Biochemist: How does a binder grip a helical surface where charged side chains lie among small residues and an aromatic ring? It has to cover the nonpolar parts without stranding the charges. Our target is a DUF2267 domain-containing protein from Streptomycetaceae.

The target sequence is: MRYEEMTGLVQARAQLPDRQSAERAVRATLETLAERIPDGLADHMAAQLPHEAAEPLRRVAASHEGSPEERAYRRDHGERFDLTGFAGRIAWRTEHTEEEALREAAAFFEVLDSAVDPELMEKLYGVLPNDIRELLPESRAEQSAPPE

The starting minibinder is: DDDDDDDTDEFFRRIFKRFMREAKALYEELGIDEFDRYVHRAFDNFFARFFAIKRAYRRNGKGISEEEIEEELEEAFEAFLEAMREFLRRRQQ

Predicted starting complex, target first:
Amino acid sequence: MRYEEMTGLVQARAQLPDRQSAERAVRATLETLAERIPDGLADHMAAQLPHEAAEPLRRVAASHEGSPEERAYRRDHGERFDLTGFAGRIAWRTEHTEEEALREAAAFFEVLDSAVDPELMEKLYGVLPNDIRELLPESRAEQSAPPE
Amino acid sequence: DDDDDDDTDEFFRRIFKRFMREAKALYEELGIDEFDRYVHRAFDNFFARFFAIKRAYRRNGKGISEEEIEEELEEAFEAFLEAMREFLRRRQQ
């Protein structure tokens, strides 16, 4: 998926007024997501995305602050925060409200589901906490109701 | 259509945006790196407090004045600002 296609789809789904707002939402969501997930998953995601979307993922994953134990934990598990923290960081980065940030993140995850391999989306479901997982497309993941 | 409470959302939206402008101005003035993990942790604590107050107001707000809620939010924001100032003081030792 090309970057312009990605931002256009997010703009439409989140009902954003222009392409610049959609670019901010996409970048903010990717930066926040990169903070929450393991570095290896962020690297896999970056490899499947256009350069403009991959850049925020790589920039966050290159962070080296904190004690060796904190860095090792974040590398393997991401930084611990819940849906409130997730929405708040996106709201901060976009200068939107928390409700707008949640809508933009949900729109982004719908587009991401179309942009990356199903295996990567399954890994994403596996690492995210239940409250953040609610932002992901339900129809894409293996749910509690397997095929008959 | 909107599934939000109009008056409640507008009150909290206005205050939240004011706090964001004040925090960003402080970041610029002090040269704070927004990817600094201490800064993120302080901001997460502020967000958790802010949104907890909003949720409590939505459930039980008829007994609490907007002035009392705004005072609670101001206290949470001042705690965030103090955490930021403390962080900078320690880095300059």

Structural biologist: All the structures and binding effects here are computed, not measured. Each mutant is compared with the parent, the best design so far.

Biochemist: Is Asp44→Gln, in the binder's second helix, expected to increase affinity?

Structural biologist: No, a decrease is expected. Asp44 forms a salt bridge with target Arg89, though it also lies near the negative Glu79. The mutant has no reliable placement, but losing the bridge may cost more than easing the repulsion saves.

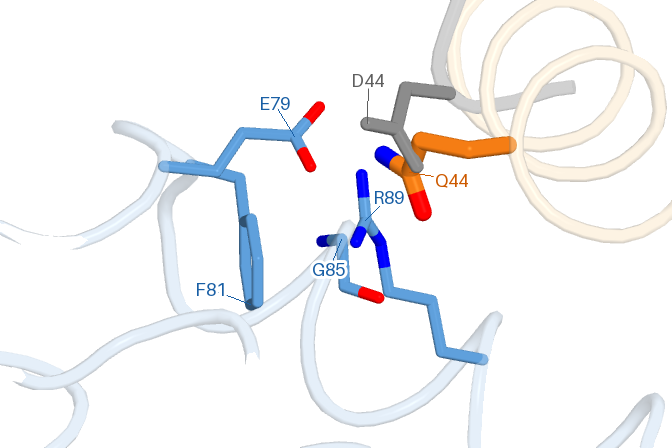
Asp44→Gln, with the old side chain gray, the new one orange, and target Glu79, Phe81, Gly85 and Arg89 blue. Dashes in these pictures mark polar contacts in a single prediction; the text follows the consensus of the predictions, so the two can differ.

Biochemist: Does Phe47→Leu, on the same helix, make a better or a worse binder?

Structural biologist: A worse one, by prediction. Phe47 lies against target Gly88, whose lack of a side chain leaves room for a flat ring. Leucine may cover that space poorly, though its binding geometry is uncertain.

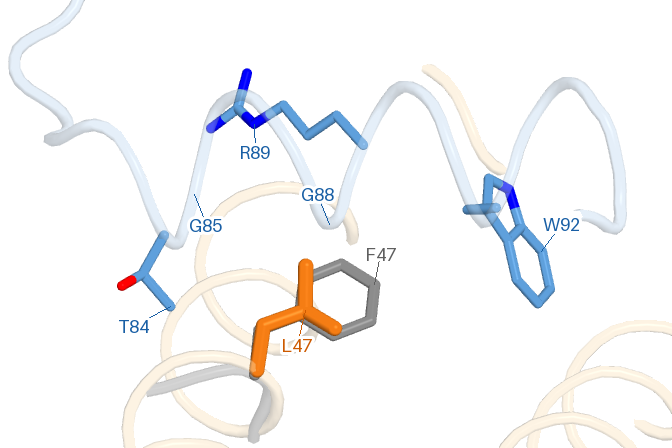
Phe47→Leu, overlaid on the parent's pose, near target Gly88, Arg89 and Trp92.

Biochemist: Could His40→Gly give the binder a tighter hold?

Structural biologist: Yes, a tighter hold is predicted, and this becomes the parent. In the second helix, His40 hydrogen-bonds to target Glu35 and rests against it and Arg89. Glycine only grazes target Glu79 and Arg89, while binder Asp44 gains contact with target Phe81. Removing bulk may let the helix settle better.

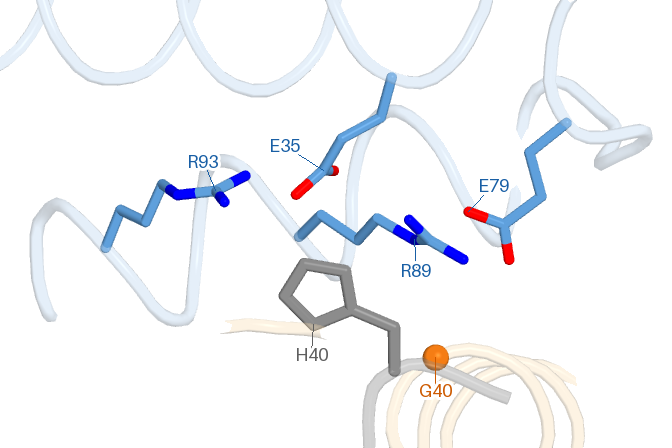
His40→Gly beside target Glu35, Glu79, Arg89 and Arg93.

Biochemist: Should we expect Phe51→Arg, further along that helix, to raise affinity?

Structural biologist: No, little change is expected, so Phe51 stays. Both side chains touch target Thr84 and Glu98, and arginine adds a hydrogen bond to the first and a salt bridge to the second. The cost of taking those groups out of water may cancel the gain, and binder Asp44 also loses target Phe81.

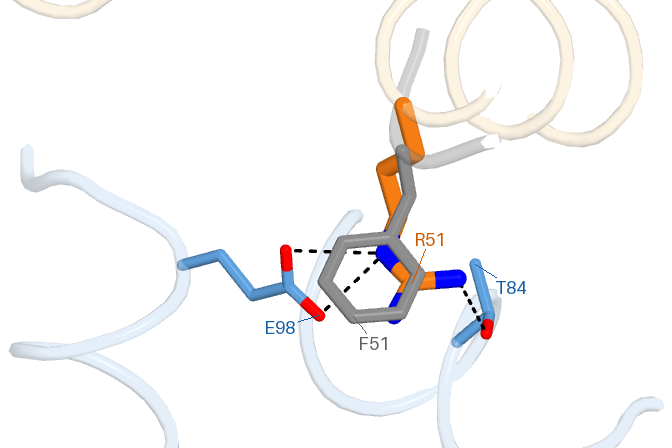
Phe51→Arg beside target Thr84 and Glu98.

Biochemist: Is the binder better or worse with Phe47→Asn?

Structural biologist: Predicted to be worse. A small polar amide is probably a poor replacement for the ring over target Gly88, but the modelled complex is too uncertain to assign new contacts.

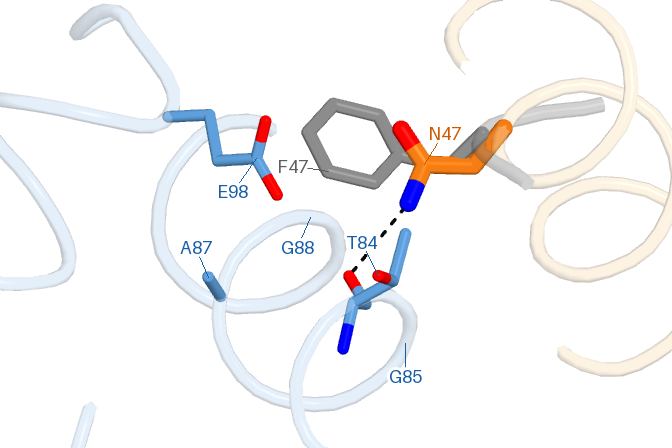
Phe47→Asn near target Thr84, Gly85 and Gly88.

Biochemist: Could Lys17→Val, in the first helix, tighten the hold?

Structural biologist: Yes, the modelled hold is tighter, and Val17 is carried forward. Either residue only brushes target Glu95, so the benefit may be indirect. Binder Met20 gains contact with Glu95, binder Arg21 forms a salt bridge to it, and binder Lys54 settles against target Glu98.

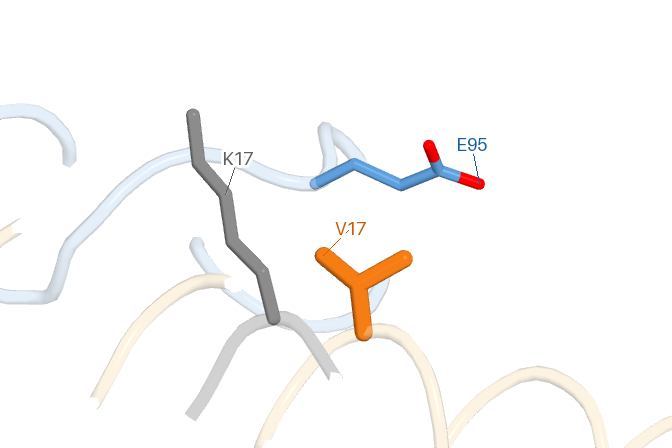
Lys17→Val beside target Glu95.

Biochemist: Is Phe35→Gln, in the loop between those helices, expected to increase affinity?

Structural biologist: No, it is expected to fall. Phe35 nestles against target Arg89, Trp92 and Arg93, whose flat groups suit an aromatic partner. Glutamine finds no lasting contact, and the salt bridge from binder Arg37 to target Glu70 disappears.

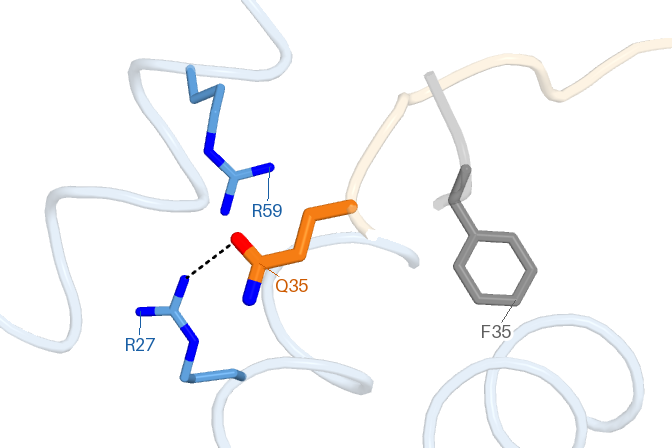
Phe35→Gln, with the parent overlaid on the mutant's pose, near target Arg27 and Arg59.

Biochemist: Would you assess Phe47→Val as better or worse?

Structural biologist: Worse, in the prediction. In this parent the ring spans target Gly88, Arg89 and Trp92. Valine touches Thr84 and Gly88, and seems too short to reach the rest.

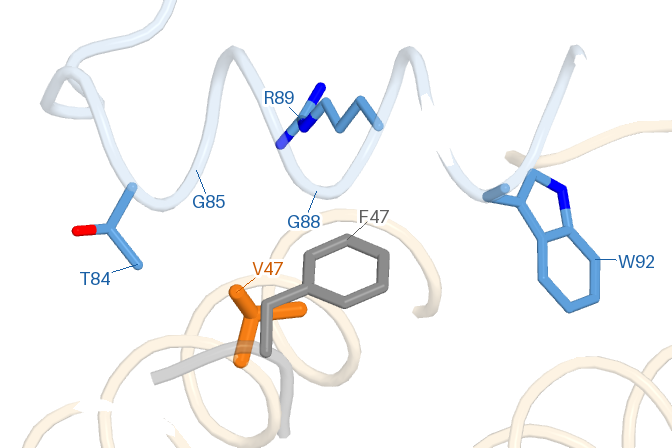
Phe47→Val near target Thr84, Gly88, Arg89 and Trp92.

Biochemist: Could Phe43→Ile, in the second helix, strengthen the grip?

Structural biologist: No, a looser grip is predicted. Isoleucine keeps the contact with target Trp92 and adds Arg89. However, binder Phe16 moves off Trp92, and binder Arg21 loses its bridge to target Glu95, which suggests that the ring helps organize its neighbours.

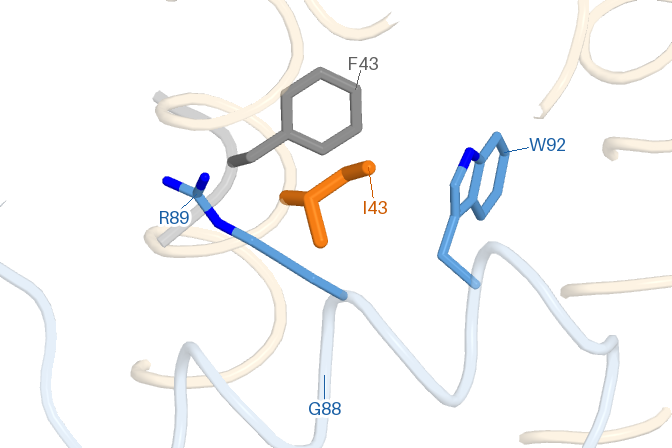
Phe43→Ile beside target Gly88, Arg89 and Trp92.

Biochemist: Is higher affinity expected from Phe46→Lys, also in the second helix?

Structural biologist: No, a large decrease is expected. Phe46 leans on target Trp92, and the mutant cannot be placed with confidence. A charge among these clustered rings may disrupt the interface or the binder's own fold.

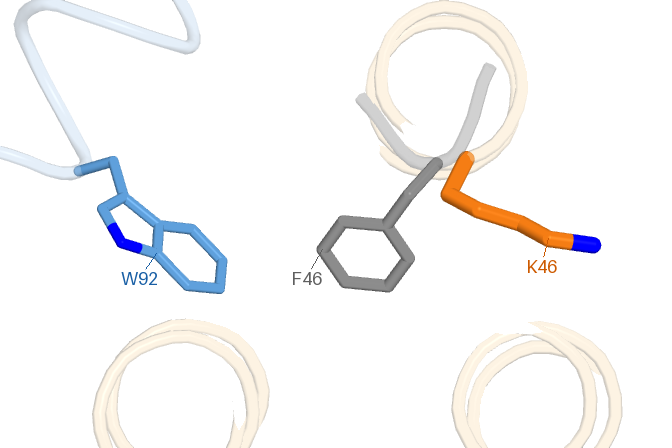
Phe46→Lys, overlaid on the parent's pose, beside target Trp92.

Biochemist: Does Met20→Ile, in the first helix, make the binder better or worse?

Structural biologist: Far better, by prediction, and it becomes the parent. Both residues touch target Trp92 and Glu95. Binder Glu34 gains a hydrogen bond to Trp92, although binder Arg37 approaches the like-charged target Arg74. The stiffer, beta-branched isoleucine may fit more snugly, but the contacts hardly explain so large a gain.

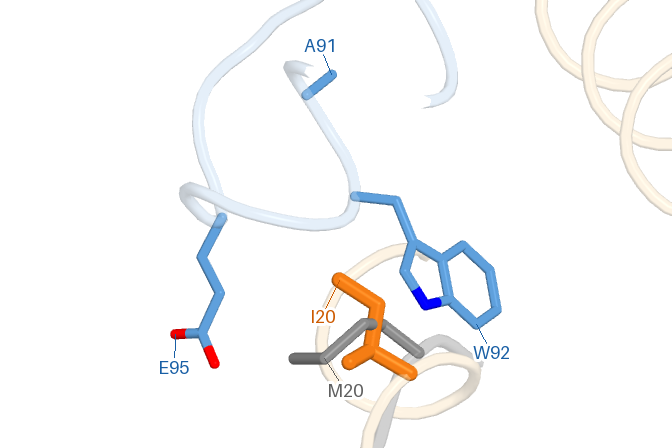
Met20→Ile beside target Ala91, Trp92 and Glu95.

Biochemist: Could Phe16→Leu, a turn earlier, give a tighter hold?

Structural biologist: No, the computed hold is far looser. Phe16 covers target Ala91 and Trp92, whereas leucine only skims His96 and Thr97. The binder shifts and its Glu34 loses the hydrogen bond to Trp92, so the ring probably helps set the orientation.

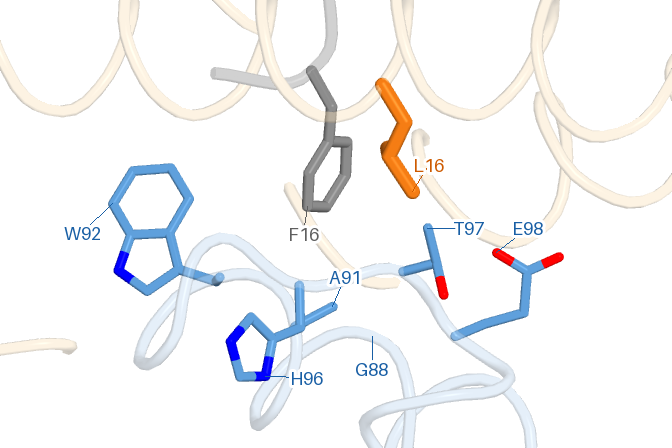
Phe16→Leu near target Ala91, Trp92, His96 and Thr97.

Biochemist: With Ile20 in place, is Phe47→Asn expected to increase affinity?

Structural biologist: No, a large drop is expected. Asparagine hydrogen-bonds to the backbone of target Thr84, but the packing against Gly88, Arg89 and Trp92 is gone and the binder moves. The polar bond apparently cannot replace that broad surface.

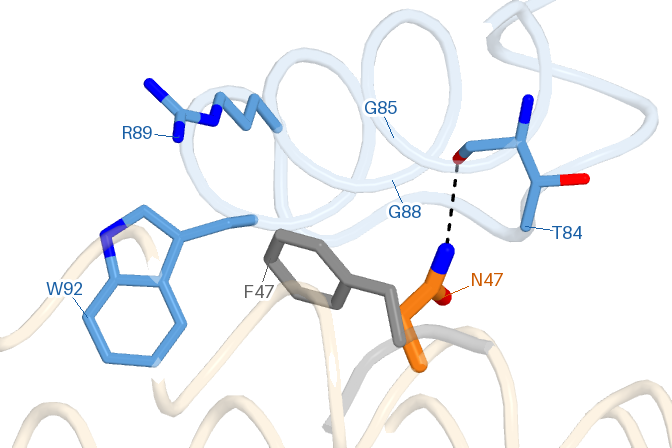
Phe47→Asn near target Thr84, Gly88, Arg89 and Trp92.

Biochemist: And does Phe35→Gln make this parent better or worse?

Structural biologist: Far worse, as modelled. Glutamine gives up target Arg89, Trp92 and Arg93 for a glancing contact with Arg59. Binder Phe16 and Phe46 also lose Trp92, as though the loop's ring supports the wider cluster.

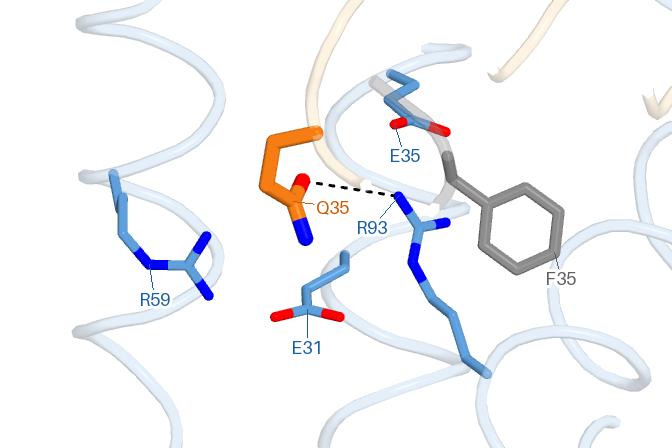
Phe35→Gln, with the parent overlaid on the mutant's pose, near target Glu31, Glu35, Arg59 and Arg93.

Biochemist: Could Ile20→Leu tighten the hold?

Structural biologist: No, a far looser hold is predicted. Leucine still touches target Trp92 and Glu95, and binder Arg37 even leaves target Arg74, so the contacts do not explain it. Since methionine also trails isoleucine, branching next to the backbone may be what matters.

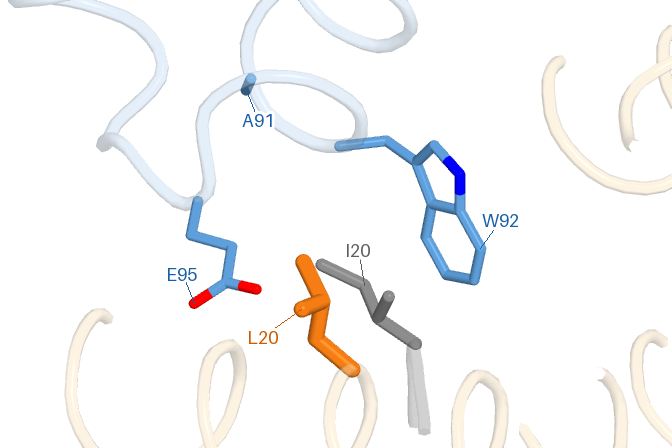
Ile20→Leu beside target Ala91, Trp92 and Glu95.

Biochemist: Is Phe43→Ile expected to raise affinity in this parent?

Structural biologist: No, a decrease is expected. Isoleucine still meets target Trp92, but binder Phe16 loses its packing there, binder Glu34 loses its hydrogen bond, and binder Ile20 parts from target Glu95. Again, the ring seems to position its neighbours.

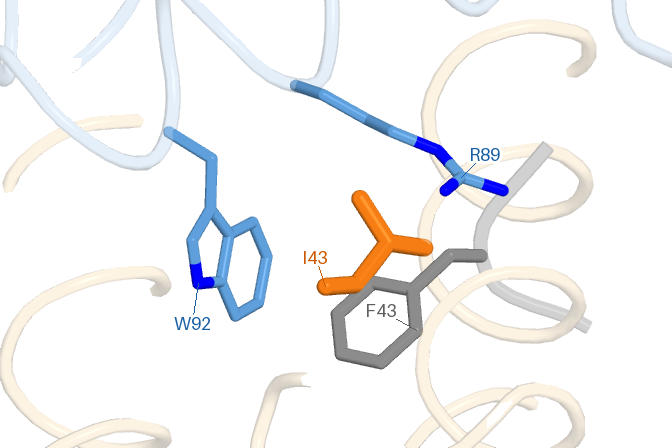
Phe43→Ile beside target Arg89 and Trp92.

Biochemist: Which design comes out best overall?

Structural biologist: Lys17→Val/Met20→Ile/His40→Gly, which is predicted to bind far better than the start and has a confidently modelled interface.

Its sequence is: DDDDDDDTDEFFRRIFVRFIREAKALYEELGIDEFDRYVGRAFDNFFARFFAIKRAYRRNGKGISEEEIEEELEEAFEAFLEAMREFLRRRQQ

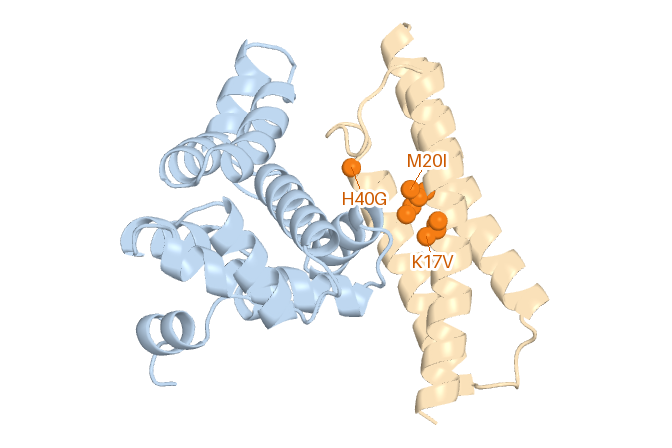
The final complex, with the target pale blue, the binder pale orange, and Lys17→Val/Met20→Ile/His40→Gly marked by orange spheres.

Biochemist: So what does this target want from a binder?

Structural biologist: The predictions favor a closely fitted nonpolar cluster around target Trp92, extending over Gly88, Arg89 and Ala91. On the binder, that means phenylalanine at 16, 35, 43, 46 and 47, and isoleucine rather than methionine or leucine at 20. Valine is preferred to lysine at 17 and glycine to histidine at 40, while 51 accepts phenylalanine or arginine.

Around the cluster, the favored design pairs charges: binder Asp44 with target Arg89, binder Arg21 with target Glu95, and binder Lys54 with target Glu98 and Glu99. Only the first pair is probed by a substitution. The predictions argue against neutralizing Asp44, and against trading the cluster's rings for aliphatic, polar or charged side chains, even when that adds a hydrogen bond.